User: My target is an HTH iclR-type domain-containing protein: MPSLSRDTQRKYDIIRAIDHMDRPSLQDISEATGIPAGTVKRQLTSIREEFKVKILFIRDPSSPEGAMGYYALEGWGILDPNSFRVHFGDSTS

My starting design is an antibody Fv: VH: EVQLVESGGGLVQPGGSLRLSCAASGFTFSDYYMNWVRQAPGKGLEWVSWIDHNGDRIYYADSVKGRFTISRDNAKNSLSLQMNSLRDEDTAVYYCARGSRKGSSRRMDVWGQGTTVTVSS VL: DIQMTQSPSSVSASVGDRVTITCRASQGVYLILAWYQQKPGKAPKFLIYAASKLYSGVPSRFSGSGSGTDFTLTISSLQPEDFATYYCLQYLSFPLTFGGGTKVEIK

Backbone model:
Amino acid sequence: MPSLSRDTQRKYDIIRAIDHMDRPSLQDISEATGIPAGTVKRQLTSIREEFKVKILFIRDPSSPEGAMGYYALEGWGILDPNSFRVHFGDSTS
Amino acid sequence: EVQLVESGGGLVQPGGSLRLSCAASGFTFSDYYMNWVRQAPGKGLEWVSWIDHNGDRIYYADSVKGRFTISRDNAKNSLSLQMNSLRDEDTAVYYCARGSRKGSSRRMDVWGQGTTVTVSS
Amino acid sequence: DIQMTQSPSSVSASVGDRVTITCRASQGVYLILAWYQQKPGKAPKFLIYAASKLYSGVPSRFSGSGSGTDFTLTISSLQPEDFATYYCLQYLSFPLTFGGGTKVEIK
Repeated sequence: MPSLSRDTQRKYDIIRAIDHMDRPSLQDISEATGIPAGTVKRQLTSIREEFKVKILFIRDPSSPEGAMGYYALEGWGILDPNSFRVHFGDSTS
Repeated sequence: EVQLVESGGGLVQPGGSLRLSCAASGFTFSDYYMNWVRQAPGKGLEWVSWIDHNGDRIYYADSVKGRFTISRDNAKNSLSLQMNSLRDEDTAVYYCARGSRKGSSRRMDVWGQGTTVTVSS
Repeated sequence: DIQMTQSPSSVSASVGDRVTITCRASQGVYLILAWYQQKPGKAPKFLIYAASKLYSGVPSRFSGSGSGTDFTLTISSLQPEDFATYYCLQYLSFPLTFGGGTKVEIK
């Protein structure tokens, strides 16, 4: 039985964090996963492309630069949410 | 020199009201989320409330919902906690605590010295 | 709500001892766990965030570990200024919740 590659594990960790957390910022995802924020951003591009997961960045309207906001999981693309949570939810809840 | 200074604590009877204030200095107050945390005599820390940098998002502990109102005035660099319908179990030292800069995580890094609220019959 | 359970509630130790404090979450909190130090009559001080990262100015004798539900704060060689009460905080979700505290006392 093959294990997930480090790259695939990172992508799943990011999806798990966004699915679980209430309105997570980039920093929240980075701290939750232990993945550097720059790497999280790059992996989000790959996640959207590879799995067709719909992840939106919802901007804080009071942000002066428009850089502040949170990520929302709006669609699971080719992934099934129940199967994902059962098979790859190795972290406690 | 980041500073938070709480005031407004005192003695109040059950059912009474009290308004706490927290004066912030040494940082751009409007960039930060803010918290109230309390500690009953001889007890541990209890988170009370959180407010985002502009007052749009607010959360309360269940024990205070409907009785306490957090607010902020960014022009005056102040955080407030309006406490109504006070109960004996609200007796505590109340701390103002700076949250993370907006767009950062929700941990608390700087605390005031606290103000004491005593609710007694 | 996520309940945080600290153990032990108190520990008696001598200067130079290695002290270990544990914190358990009722639900997984990933790495979203902080540690605070509080001395009597004083406000808490921030020690550790993201389970293992030291806040600026915190001595290297403090370390944190764990993920998910089980977390540990370790003081590798206890100093006189380390006698205090220590609290964990989960900051994953509201309500934010502290552990009950662990008092480190002079033996």

How does it sit?

Reply: Every structure and binding effect here is computed, not measured. With each chain numbered sequentially, light-chain Tyr30, Ile32 and Leu92 cover a helical patch around target Ala17, His20, Met21 and Ala32. Heavy-chain Ser105 and Arg107 and light-chain Tyr91 converge on target Glu31, while other heavy-chain residues reach the target's loops at Asp22, Arg23 and Ser62. Each candidate is built on and compared with the best design so far, the reference.

User: Is light-chain leucine 31 to threonine harmful or helpful?

Reply: Leu31 grazes target Glu31 through Gly34. The edit is predicted to be very harmful. No reliable pose emerges, and such faint contacts hardly explain so large a loss.

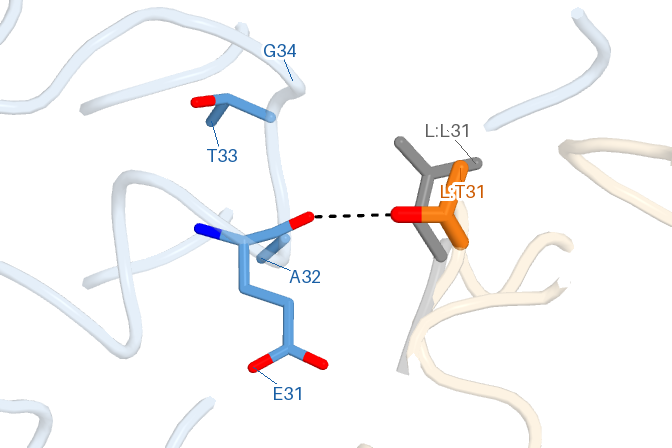
Light-chain leucine 31 (gray) to threonine (orange), beside target Glu31 through Gly34 (blue). Only one of the repeated predictions is pictured each time, with dashes for its possible hydrogen bonds; only those that persist from model to model count as bonds in the text.

User: Tell me plainly whether heavy-chain arginine 106 to leucine helps or harms binding.

Reply: Arg106 hydrogen-bonds to the backbone of target Asp22 and Arg23. The edit harms predicted binding. The pose is uncertain, but leucine's side chain cannot donate hydrogen bonds, which may be the cost.

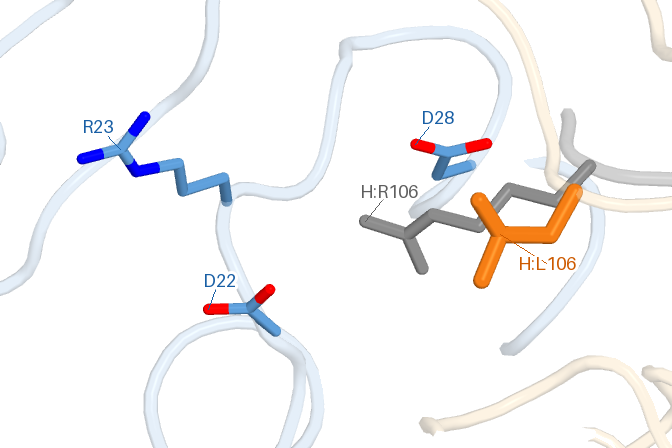
Heavy-chain arginine 106 to leucine, with target Asp22, Arg23 and Asp28.

User: What do light-chain leucine 31 to histidine and leucine 92 to histidine together do to affinity?

Reply: Leu31 skims the target around Ala32, and Leu92 rests on target Met21. The pair lowers predicted affinity sharply, leaving no dependable pose. Polar rings may suit this patch poorly, though neither edit can be blamed alone.

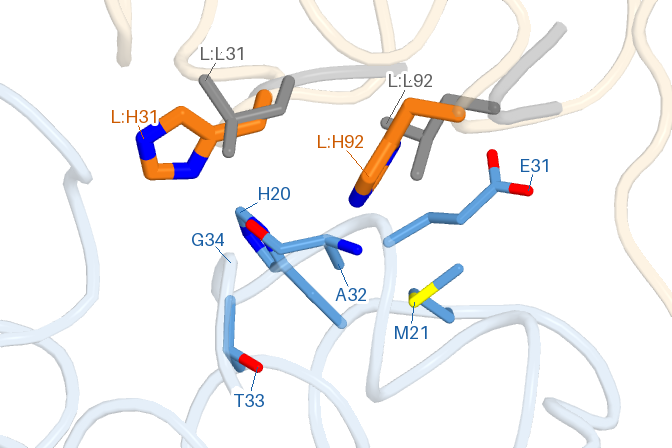
Light-chain leucines 31 and 92 to histidine, with target His20, Met21 and Glu31 through Gly34.

User: Describe the change in predicted affinity from heavy-chain arginine 107 to aspartate.

Reply: Arg107 forms a salt bridge with target Glu31. Predicted affinity holds about steady, and the reference stays. Aspartate puts like charges together, but heavy-chain Arg101 takes over the bridge, and heavy-chain Asp31 and His53 meet target Pro64, perhaps compensating.

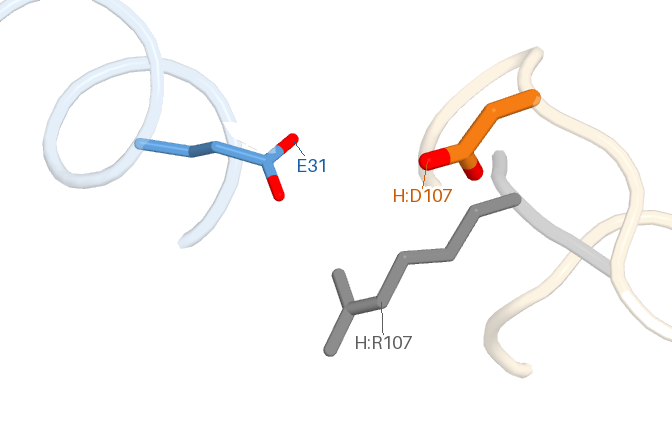
Heavy-chain arginine 107 to aspartate, with target Glu31.

User: With heavy-chain arginine 57 to glutamate and light-chain leucine 92 to methionine, would binding get stronger?

Reply: Arg57 lies against target Arg23 despite their shared charge, and Leu92 touches target Met21. No, predicted binding weakens greatly. Removing a repulsion sounds attractive, but with two edits and no trustworthy pose, the cause remains open.

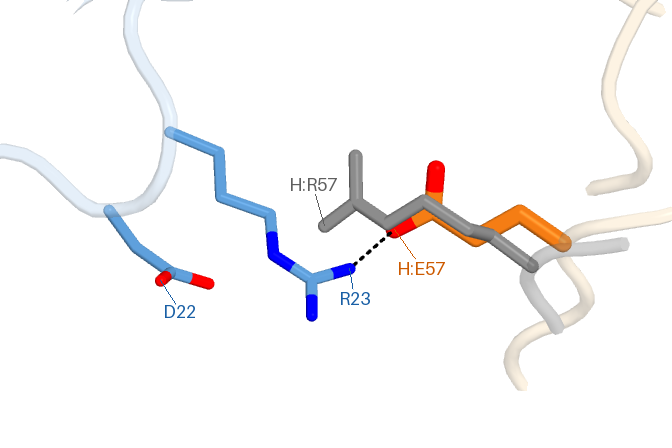
Heavy-chain arginine 57 to glutamate, with target Asp22 and Arg23.

User: Is light-chain alanine 50 to histidine harmful or helpful?

Reply: Ala50, in CDR-L2, only brushes target Glu31. The prediction is severe harm. The candidate cannot be placed reliably; possibly a ring has no room where a methyl group fits.

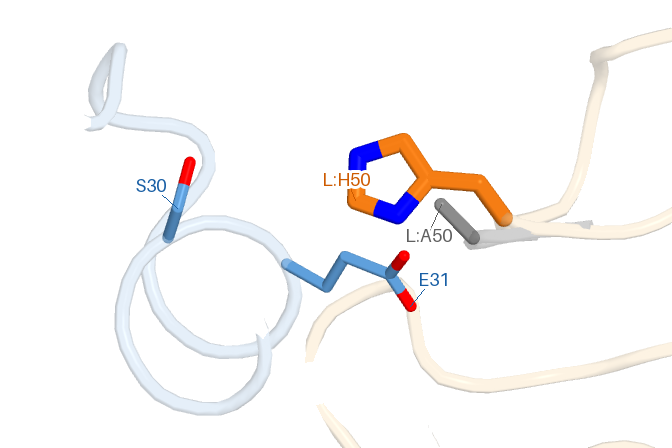
Light-chain alanine 50 to histidine, with target Ser30 and Glu31.

User: Do heavy-chain serine 105 to lysine and light-chain leucine 31 to aspartate together help or harm?

Reply: Ser105 hydrogen-bonds to target Glu31, which Leu31 lightly touches. They harm predicted binding, and the pose is unresolved. Aspartate might repel that glutamate, or lysine might crowd it.

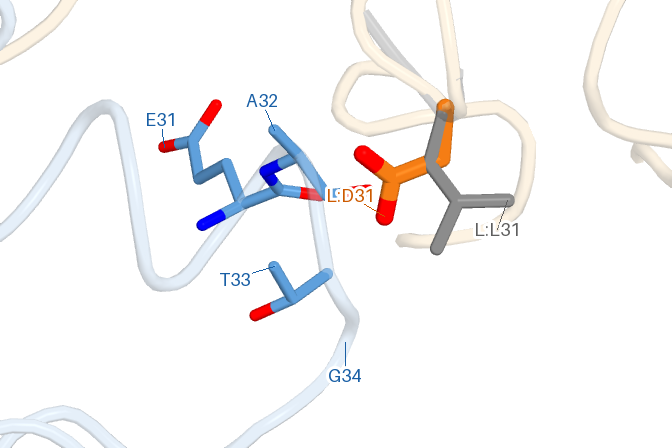
Light-chain leucine 31 to aspartate, laid onto the reference pose beside target Glu31 through Gly34.

User: Tell me what heavy-chain arginine 106 to tyrosine does to affinity.

Reply: Arg106 holds the target backbone at Asp22 and Arg23. The edit lowers predicted affinity and gives no convincing pose. Like leucine, tyrosine probably cannot match arginine's flexible reach and multiple hydrogen-bond donors.

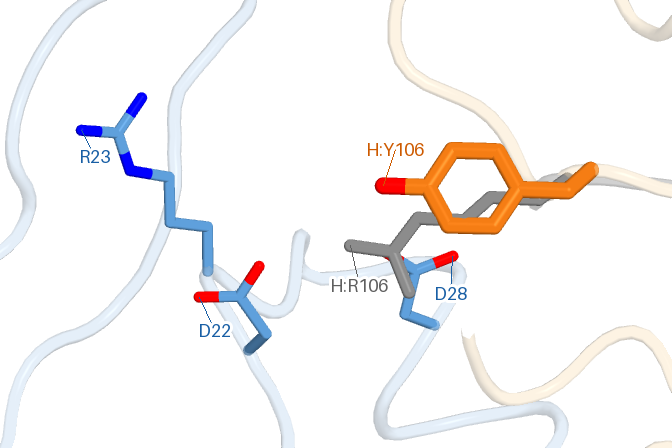
Heavy-chain arginine 106 to tyrosine, with target Asp22, Arg23 and Asp28.

User: How does predicted affinity change with heavy-chain lysine 102 to aspartate?

Reply: Lys102, in CDR-H3, leans on target Met68. Predicted affinity rises, and this candidate becomes the reference. Asp102 meets target Gln27 instead, while light-chain Ala50 settles against target Glu31 and heavy-chain Ser105 loses its hydrogen bond there. The loop may sit more comfortably, though the contacts offer no clear explanation.

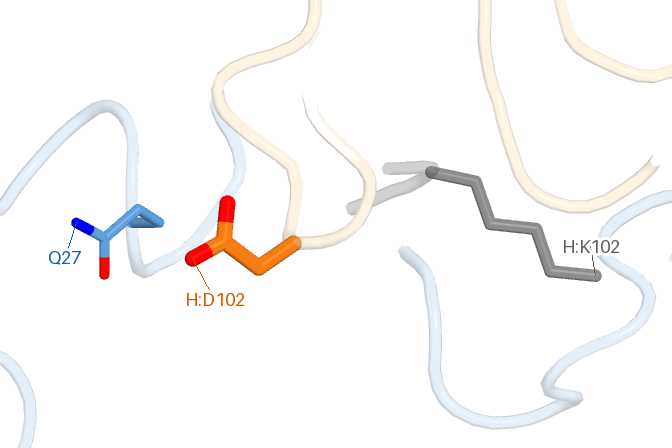
Heavy-chain lysine 102 to aspartate near target Gln27, with the old binder laid onto the new pose.

User: Would heavy-chain asparagine 54 to tyrosine plus light-chain tyrosine 91 to valine strengthen binding?

Reply: Asn54 hydrogen-bonds to target Ser62, and Tyr91 to target Glu31. No, binding is expected to weaken greatly, with no credible pose. Valine cannot keep the bond to glutamate, and tyrosine may crowd the target's loop; either could matter.

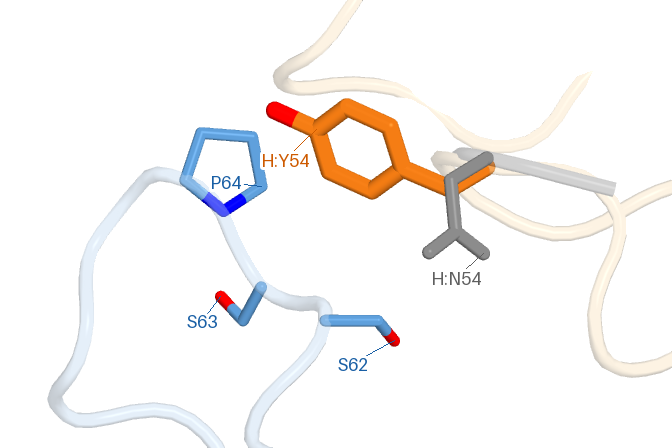
Heavy-chain asparagine 54 to tyrosine, laid onto the reference pose beside target Ser62, Ser63 and Pro64.

User: Is heavy-chain asparagine 54 to alanine plus light-chain tyrosine 30 to leucine harmful or helpful?

Reply: Asn54 bonds to target Ser62, while Tyr30 lies against target Arg16, His20 and Ala32, hydrogen-bonding to the histidine. The pair is predicted to be helpful, so both edits enter the reference.

The binder shifts. Ala54 has no lasting contact, and Leu30 nestles against target Asp13, Ala17 and Ala32. Heavy-chain Tyr33 reaches target Pro64 and light-chain Leu92 reaches target His20, while heavy-chain His53 loses a hydrogen bond to target Ser62. Better packing may outweigh the lost bonds, but neither edit earns the credit alone.

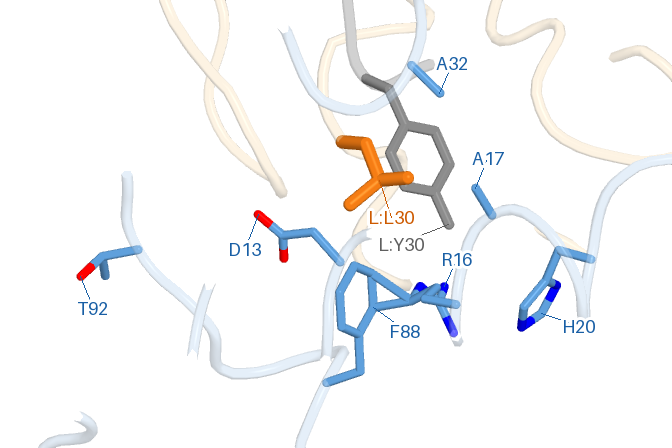
Light-chain tyrosine 30 to leucine, with target Asp13, Arg16, Ala17, His20 and Ala32.

User: Does light-chain leucine 92 to glutamine help or harm?

Reply: Leu92 now covers target His20 and Met21. The edit harms predicted binding. Glutamine scarcely reaches that methionine, and the pose moves: heavy-chain His53 trades target Ser62 and Ser63 for Asp60 and Met68, and heavy-chain Tyr33 leaves target Pro64. Leucine's nonpolar, branched shape probably helps anchor the binder.

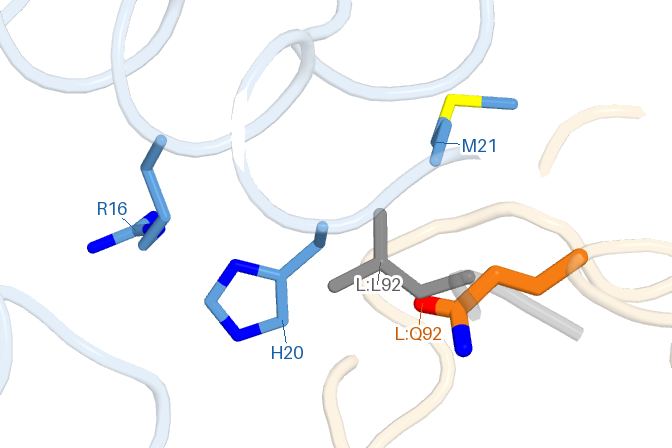
Light-chain leucine 92 to glutamine, with target Arg16, His20 and Met21.

User: What does light-chain isoleucine 32 to leucine do to affinity?

Reply: Ile32 sits against target Glu31 and Ala32. The edit raises predicted affinity greatly and joins the reference. Leucine keeps both contacts and adds target Met21. The backbone of heavy-chain Ser105 hydrogen-bonds to target Asp28, and light-chain Gln27 meets target Gly89 and Asp90. Moving the side chain's branch outward likely fills the nonpolar patch better.

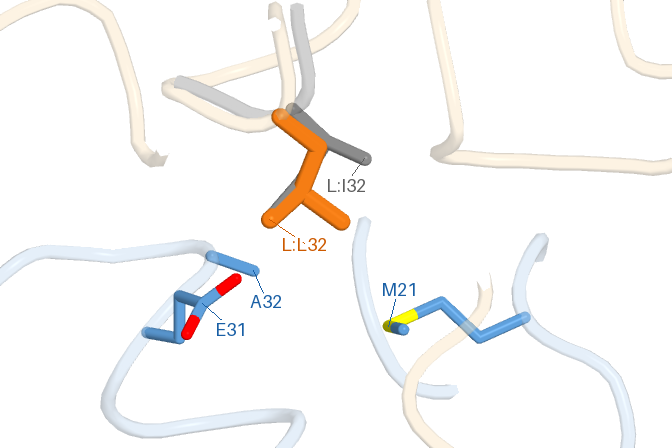
Light-chain isoleucine 32 to leucine, with target Met21, Glu31 and Ala32.

User: Describe the change in predicted affinity from heavy-chain tyrosine 33 to histidine.

Reply: Tyr33 rests on target Pro64. Predicted affinity holds roughly steady, so the reference keeps tyrosine. Histidine makes no persistent contact, and heavy-chain His53 loses its bond to the backbone of target Ser62, suggesting these contacts contribute little.

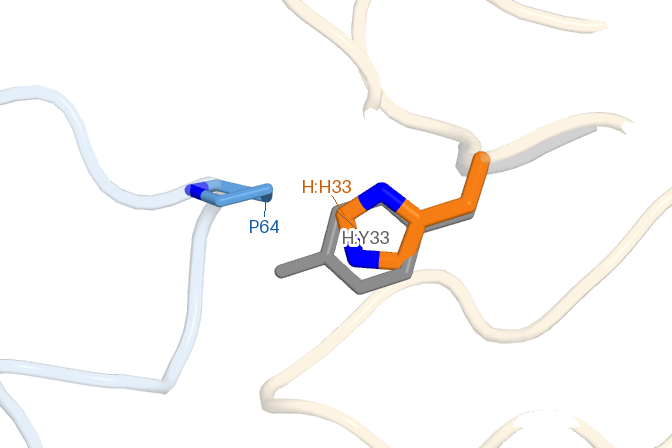
Heavy-chain tyrosine 33 to histidine, with target Pro64.

User: If the binder carried heavy-chain aspartate 31 to methionine, would binding get stronger?

Reply: Asp31, in CDR-H1, has no stable contact with the target. No, predicted binding weakens instead. Methionine gains a contact with target Pro64, which leaves the loss unexplained.

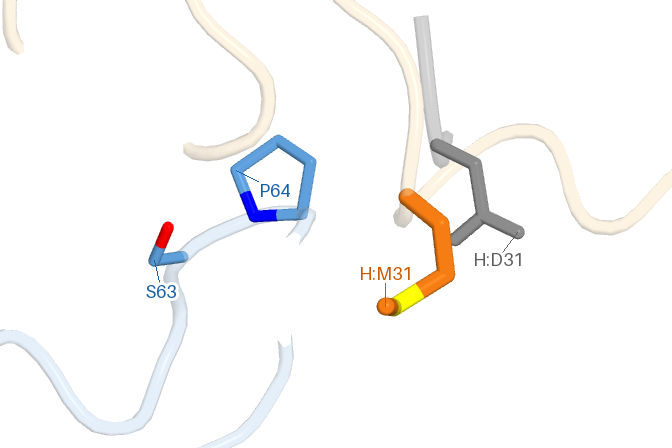
Heavy-chain aspartate 31 to methionine, with target Ser63 and Pro64.

User: Which design is best overall?

Reply: The best carries heavy-chain asparagine 54 to alanine and lysine 102 to aspartate, with light-chain tyrosine 30 to leucine and isoleucine 32 to leucine. Its interface is confidently modelled, and its predicted binding is far better than the starting design's.

Its sequence is: VH: EVQLVESGGGLVQPGGSLRLSCAASGFTFSDYYMNWVRQAPGKGLEWVSWIDHAGDRIYYADSVKGRFTISRDNAKNSLSLQMNSLRDEDTAVYYCARGSRDGSSRRMDVWGQGTTVTVSS VL: DIQMTQSPSSVSASVGDRVTITCRASQGVLLLLAWYQQKPGKAPKFLIYAASKLYSGVPSRFSGSGSGTDFTLTISSLQPEDFATYYCLQYLSFPLTFGGGTKVEIK

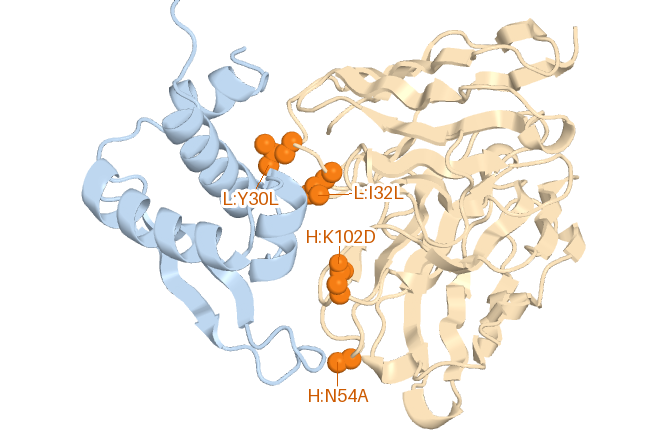
The final complex, with the target pale blue, the binder pale orange and the changed side chains as orange spheres.

User: What does this target want from a binder?

Reply: The predictions favor leucines at light-chain 30, 31, 32 and 92, covering target Ala17, His20, Met21 and Ala32. Beside target Glu31, they favor a small light-chain Ala50, probably a hydrogen-bonding light-chain Tyr91, and a positive charge, which need not come from heavy-chain Arg107. They also favor heavy-chain Arg106, a long hydrogen-bond donor, at the backbone of target Asp22, a residue that heavy-chain Arg57 and Tyr59 engage too. At heavy-chain 102, aspartate is preferred to lysine.

They argue against polar replacements at light-chain 31 and 92, a bulky ring at light-chain 50, leucine or tyrosine at heavy-chain 106, and methionine at heavy-chain 31. A close fit over the target's helical patch appears to matter more than extra contact with its Pro64 loop.